# Shaping an antibody against arginine--tRNA ligase

The target is arginine--tRNA ligase from an Anaerolineales bacterium, the enzyme that attaches arginine to its tRNA. The sequence used may be one domain of it, and the site is largely helical.

Target sequence: MQYGHARIASIFRKAQEEGAALEGGDVSLLTHPSEITLVREMLRLREIVAHAAENLAPHYLTYYAQDLATAFHAFYRDCRVVSEDAALTAARLKLVKAAQITLANTLRLMGMSAPERM

Starting antibody Fv: VH: QVQLPESGPRLVKPSETLSLTCSVSGESISNSKYIWTWIRQHPGKGLEWIGNIYYNGITSYSPSLKTRLTISIDTSKNQFYLRLNSATAADTAVYYCARDQGFFSLLLPFGDEIDVWGQGTTVTVSS VL: DIVMTQSPLSLPVTPGEPASISCRSSQSLLGLEGDMELDWYLQKPGQSPQLLIYLASNRFSGVPDRFSGSGSGTYFTLKISRVEAEDVGVYYCMQSRFSPDTFGQGTKVEIK

Folding the sequences together gives this model.
Amino acid sequence: MQYGHARIASIFRKAQEEGAALEGGDVSLLTHPSEITLVREMLRLREIVAHAAENLAPHYLTYYAQDLATAFHAFYRDCRVVSEDAALTAARLKLVKAAQITLANTLRLMGMSAPERM
Amino acid sequence: QVQLPESGPRLVKPSETLSLTCSVSGESISNSKYIWTWIRQHPGKGLEWIGNIYYNGITSYSPSLKTRLTISIDTSKNQFYLRLNSATAADTAVYYCARDQGFFSLLLPFGDEIDVWGQGTTVTVSS
Amino acid sequence: DIVMTQSPLSLPVTPGEPASISCRSSQSLLGLEGDMELDWYLQKPGQSPQLLIYLASNRFSGVPDRFSGSGSGTYFTLKISRVEAEDVGVYYCMQSRFSPDTFGQGTKVEIK
């Protein structure tokens, strides 16, 4: 079973248990190539929605969800989200939260046009 | 059945570039379920993960090789590639391409499941 | 990098008897959902490695049920309940919790 939403919630719970700051992350600290790639993928959602609507092609959202999940997987493997660097941890938790929101929005849009096949 | 034959020069001179091709058959390299991986095995030693590439060109590299390493993919040829610049004798190894069973529905697979391996090709770096 | 340490490095066995191989990681391999990101591979003589066990305890498709994996945190075990002649080769553990993926040194299993 695979849910990024459940995994993301576990990351925030672990961070709170270790006393990490959950607010005020400085995203300018996110300089790793995998972090940058993930941010760029999240920014594509608006364009993808427009293309899917214009072309009556809801499967574009399915492809986008796969691309977004791929970028998150690479980031999660290459970067420690919770670490001894409190400033970087806060920044990475902010990135994780943004990715969670973007993926949730993508899945809701897929449910409106092609429910639950993914 | 999926097969992953490796090909490329088997003898490389020091300081030159080690270049290998993995030709994927029986499966599309564009399948987003999978991650395409290079692993090597040094003479008389164990296995070393080199890096991988996703269907969309995202890469992840071993830190010890990162400055010399390029992995690339060509979906039209159903191939992915290894380039390792500035070869030294320490790069002498059997090189495997491999398939990591990557994405399963919705979000992230946990861990790597390297479920298909090529037969391996020996590359010797020698003057 | 996570160091993976296998024991023993050489394991002579008699067919029909059990065998056990351990693998220790320098850091916990526990994922946030309780998953253990550790695999076992077998490289038979003259062959490429093949996947036996993933996520510490799941047998890969086609792997006989005489193979089992267990463990958590930093200590993992592969067991063969009744060794067969075809089980000879080098066994590797691999962690994939932290990049780069790293392998143990290998355990050579051979018939006495």

All structures here are predictions, and each verdict on binding is calculated from them, not measured. Antibody residues are marked heavy or light, and unmarked residues belong to the target. Numbering runs sequentially along each chain. Each candidate is made from the parent sequence, the best design so far, and replaces it only by coming out ahead.

## The heavy-chain loops

Problem: Heavy Y55 hydrogen-bonds to Q66 and D67 and rests on T70, while heavy S105 grazes M118. What do heavy Y55L and S105V do?

Solution: The candidate is less likely to bind, by the model. It has no reliable pose, so its contacts are unknown, though leucine's inability to make tyrosine's side-chain hydrogen bonds may contribute.

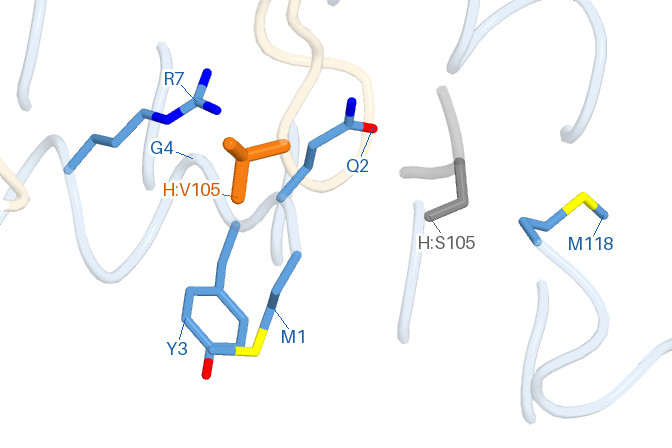
Heavy S105V near target R7 and M118, with the old side chain gray, the new one orange and target residues blue. In every panel, a dashed line is a polar contact in that particular model; the text counts only contacts that most of the models share.

Problem: Heavy Y54 lies against T70, H73 and A74 and hydrogen-bonds to H73. Heavy D112 forms a salt bridge with R77. How do heavy Y54F and D112T fare?

Solution: They come out far behind in the prediction, with no dependable pose. Losing the tyrosine hydroxyl may matter, but the two changes cannot be separated.

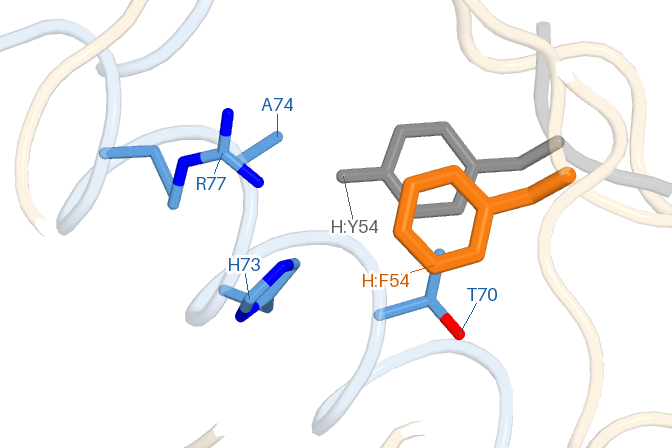
Heavy Y54F with target T70, H73, A74 and R77.

Problem: Heavy F110 leans on R7. What follows from heavy F110L?

Solution: The prediction is about level, so the parent sequence stays. Leucine only brushes R7 and H73, suggesting that close packing on R7 matters little.

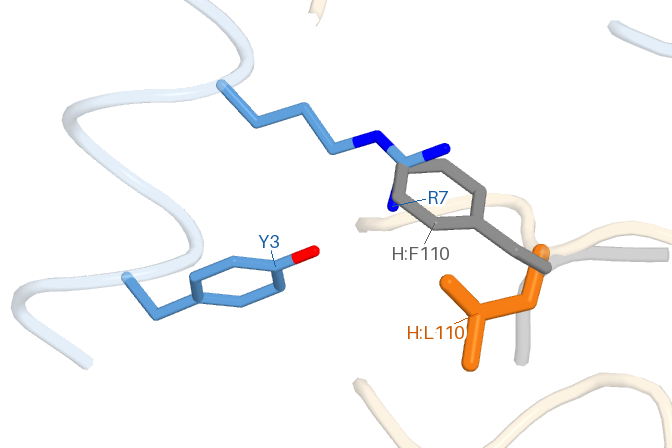
Heavy F110L with target Y3 and R7.

Problem: Heavy N56 lightly contacts D67 and T70, and heavy F103 covers A69 and H73. What about heavy N56L with F103K?

Solution: The pair is expected to hurt badly, and no trustworthy pose emerges. Putting a charge where a ring packed could be costly, as could placing leucine beside acidic D67.

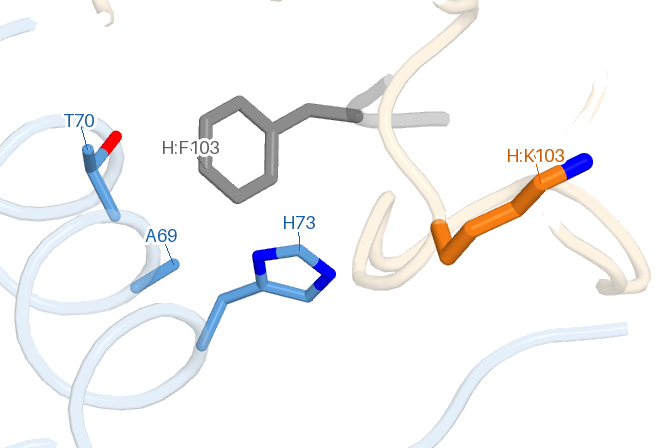
Heavy F103K with target A69, T70 and H73.

## Around target Y76, R77 and D78

Problem: Heavy I35 just reaches H73, and light R97 skims Y76. Do heavy I35V and light R97H matter?

Solution: The model sees little difference, and neither is kept. Valine has no lasting contact, histidine grazes R77, and heavy Y55 loses its bond to the Q66 backbone. Both changed positions seem peripheral in this pose.

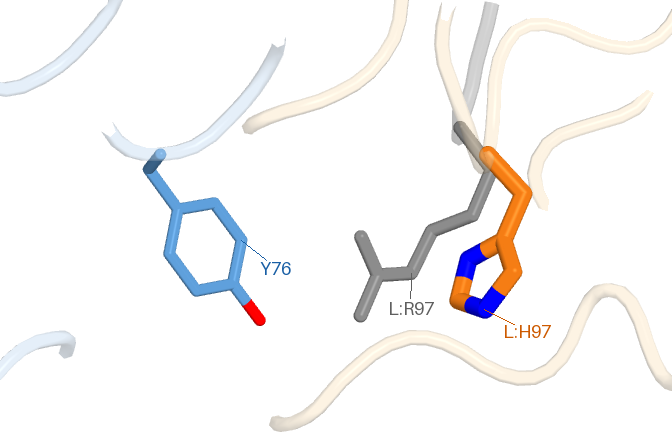
Light R97H with target Y76.

Problem: Heavy D112 pairs with the charge of R77, and light F98 rests on R80. What happens with heavy D112S and light F98Q?

Solution: This candidate comes out ahead in the prediction and becomes the parent sequence. Serine holds no steady contact, and glutamine only brushes R77 and R80. However, Y76 gains hydrogen bonds from light E37 and the light L32 backbone. The pair may let CDR-L1 settle against Y76, outweighing the lost salt bridge.

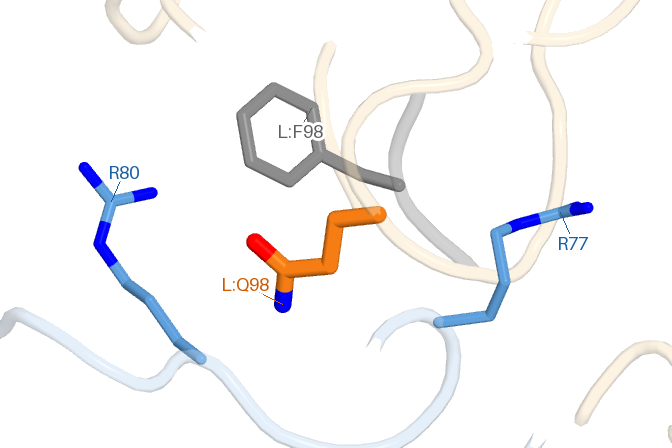
Light F98Q with target R77 and R80.

Problem: Light M36 has no persistent target contact, and light S99 bonds to R77 backbone to backbone. How do light M36S and S99T compare?

Solution: They are expected to help, and both carry forward. Light S36 also lacks steady contact. Threonine keeps the backbone bond and adds hydrogen bonds to D78 and the R77 backbone, although heavy P109 loses its packing on F72. Threonine's branch may hold its hydroxyl in a useful orientation, but its effect is not isolated.

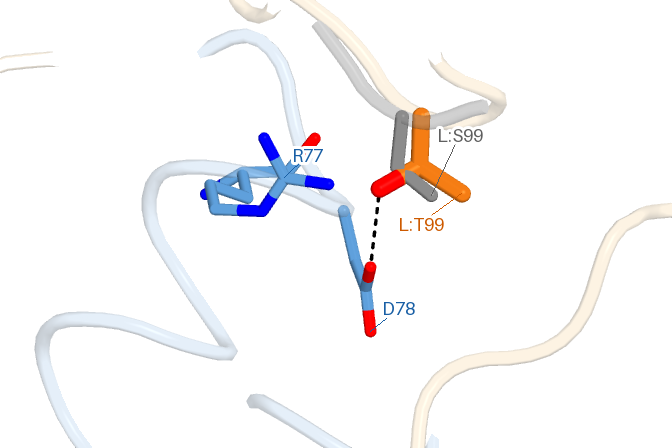
Light S99T with target R77 and D78.

Problem: Heavy S60 hydrogen-bonds to D78, while light R97 grazes Y76 and R77. What comes of heavy S60N and light R97I?

Solution: By the model, this candidate is more likely to bind, so both changes stay. Asparagine keeps the D78 bond, packs against A74 and bonds to its backbone, while isoleucine skims R77. Heavy N52 gains a bond to R77, light T99 trades one bond there for packing, and light E37 loses its bond to Y76. The longer amide plausibly contributes by bridging two helical turns.

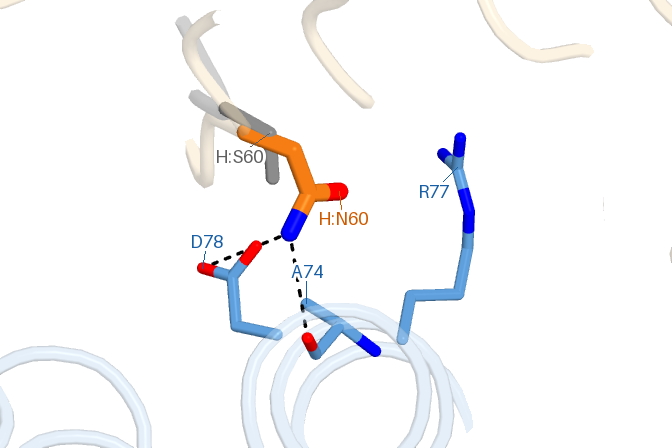
Heavy S60N with target A74, R77 and D78.

Problem: Light E33 now hydrogen-bonds to S10. What does light E33F do?

Solution: It comes out ahead in the prediction and joins the parent sequence. The ring only brushes Y76, but the light L30 backbone bonds to R80, light L32 packs against V81, and light E37 regains its Y76 bond. The benefit therefore looks indirect, through better seating of CDR-L1.

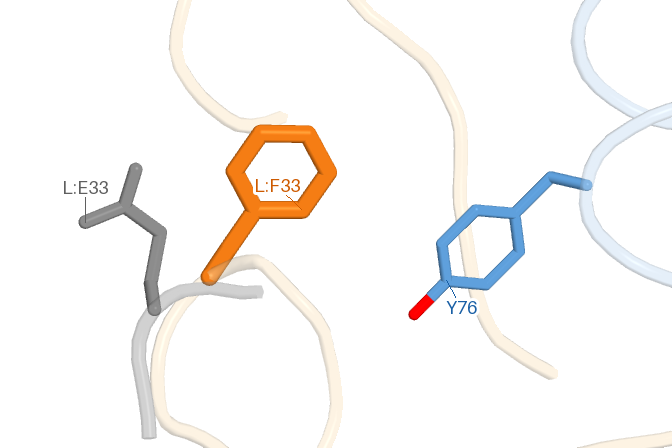
Light E33F with target Y76.

Problem: Light Q98 skims R77, D78 and R80. Light T99 packs against R77, shares a backbone bond with it and hydrogen-bonds to D78. Where do light Q98F and T99A lead?

Solution: The candidate is far less likely to bind, by the model. Phenylalanine rests on R80, and alanine keeps the R77 contacts but cannot bond to D78. The pose shifts, parting heavy L107 from target A104 and L107 and breaking heavy Y54's bond to A74. The missing hydroxyl may have anchored the pose, though the returning ring could also move it.

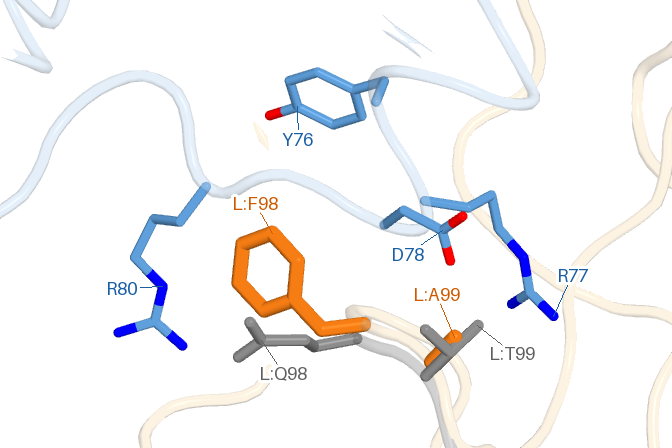
Light Q98F and T99A with target R77, D78 and R80.

## The helical face under CDR-H3 and CDR-H2

Problem: Heavy S112 just reaches R77, and light I97 now lies against R80. What is the effect of heavy S112R and light I97G?

Solution: Together they are expected to hurt greatly. Arginine packs against H73 and R77, bringing two positive charges close, and glycine gives up the R80 contact. The pose shifts, and despite some new contacts, heavy Y54 and heavy L107 suffer the same losses as in the previous candidate. Repulsion and lost packing are both plausible causes.

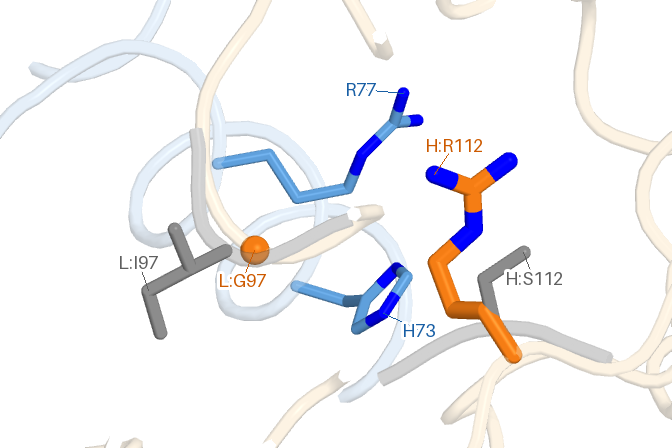
Heavy S112R and light I97G with target H73 and R77.

Problem: Heavy F110 now sits against Y76. How does heavy F110Y fare?

Solution: It roughly ties with the parent sequence in the prediction and is not adopted. Tyrosine also packs against Y76, and its hydroxyl apparently adds little.

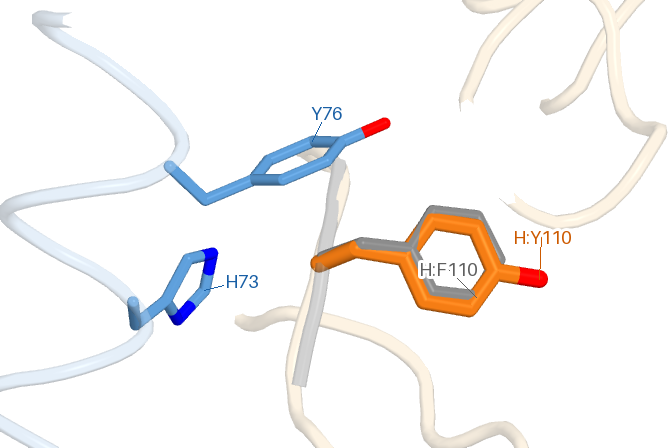
Heavy F110Y with target H73 and Y76.

Problem: Heavy L107 nestles against target L103, A104 and L107, and the light L30 backbone bonds to R80. What do heavy L107I and light L30I bring?

Solution: They are expected neither to help nor to hurt, so the leucines stay. Those contacts persist, while heavy L106 and light F33 add packing on I8. A hydrophobic patch and a backbone bond seem to accept either isomer.

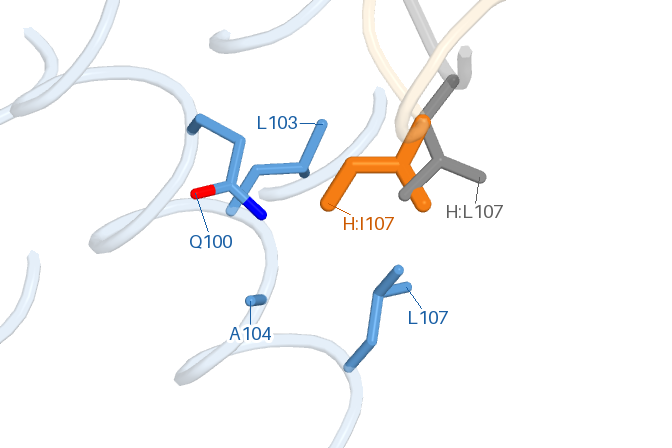
Heavy L107I with target L103, A104 and L107.

Problem: Heavy S32 rests on Q66. Heavy Y54 covers T70, H73 and A74 and bonds to the A74 backbone. What happens with heavy S32E and Y54W?

Solution: The pair comes out behind in the prediction. Glutamate still meets Q66, and tryptophan extends its packing to R77 but lacks the A74 bond. Heavy N52 loses its bond to R77, and heavy N60 and light T99 lose packing. The larger ring may crowd this network, though glutamate could share the blame.

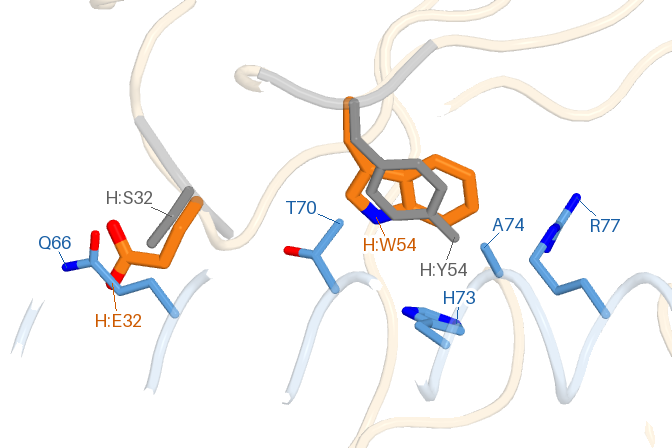
Heavy S32E and Y54W with target Q66, T70, H73, A74 and R77.

Problem: Given that heavy F110 leans on Y76, what does heavy F110T do?

Solution: This change is expected to hurt. Threonine still contacts Y76, but light E37 no longer packs there. Since tyrosine is tolerated, as is leucine in an earlier parent sequence, the position probably needs hydrophobic bulk.

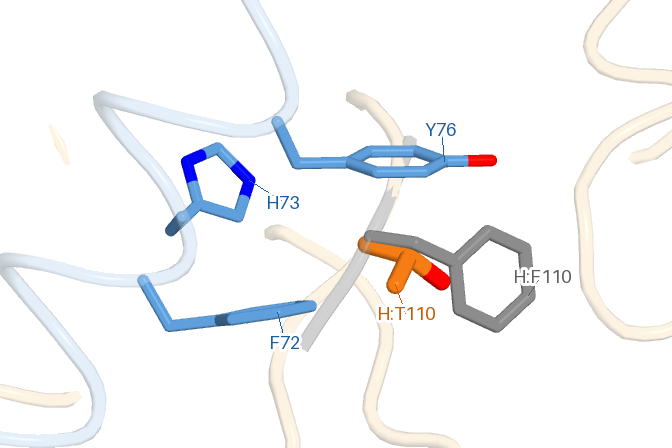
Heavy F110T with target F72, H73 and Y76.

## The whole interface

The best design is the candidate that introduces light E33F. It also carries heavy S60N and D112S and light M36S, R97I, F98Q and S99T. By the model, it is far more likely to bind than the starting antibody, and its interface is confidently predicted.

Final sequence: VH: QVQLPESGPRLVKPSETLSLTCSVSGESISNSKYIWTWIRQHPGKGLEWIGNIYYNGITNYSPSLKTRLTISIDTSKNQFYLRLNSATAADTAVYYCARDQGFFSLLLPFGSEIDVWGQGTTVTVSS VL: DIVMTQSPLSLPVTPGEPASISCRSSQSLLGLFGDSELDWYLQKPGQSPQLLIYLASNRFSGVPDRFSGSGSGTYFTLKISRVEAEDVGVYYCMQSIQTPDTFGQGTKVEIK

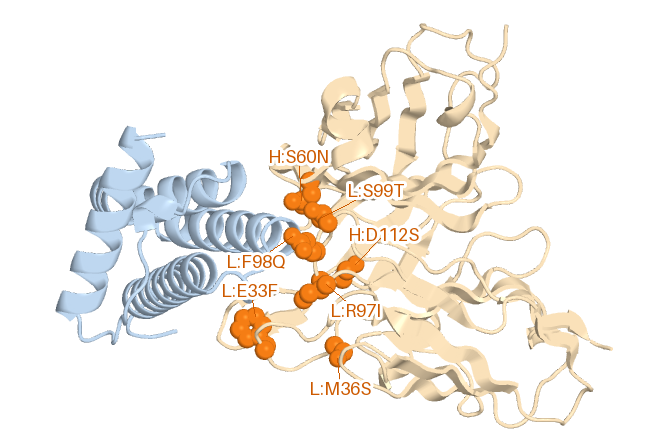
The final complex, with the target pale blue, the antibody pale orange and side chains that differ from the start as orange spheres.

The predictions favor hydrogen bonds and close packing along the helix from Q66 to D78. That means tyrosines at heavy 54 and 55, asparagines at heavy 52 and 60, and threonine at light 99, with light D101 countering the charge of R77. They also favor a branched hydrophobic residue at heavy 107 for the patch around L103, a bulky one at heavy 110 for Y76, and a CDR-L1 seated against Y76, R80 and V81, apparently aided by light F33.

They disfavor a small polar residue at heavy 110. On the less certain evidence of paired changes, they also argue against positive charge at heavy 103 or 112, glycine at light 97, and removing the hydroxyl at heavy 54, heavy 55 or light 99.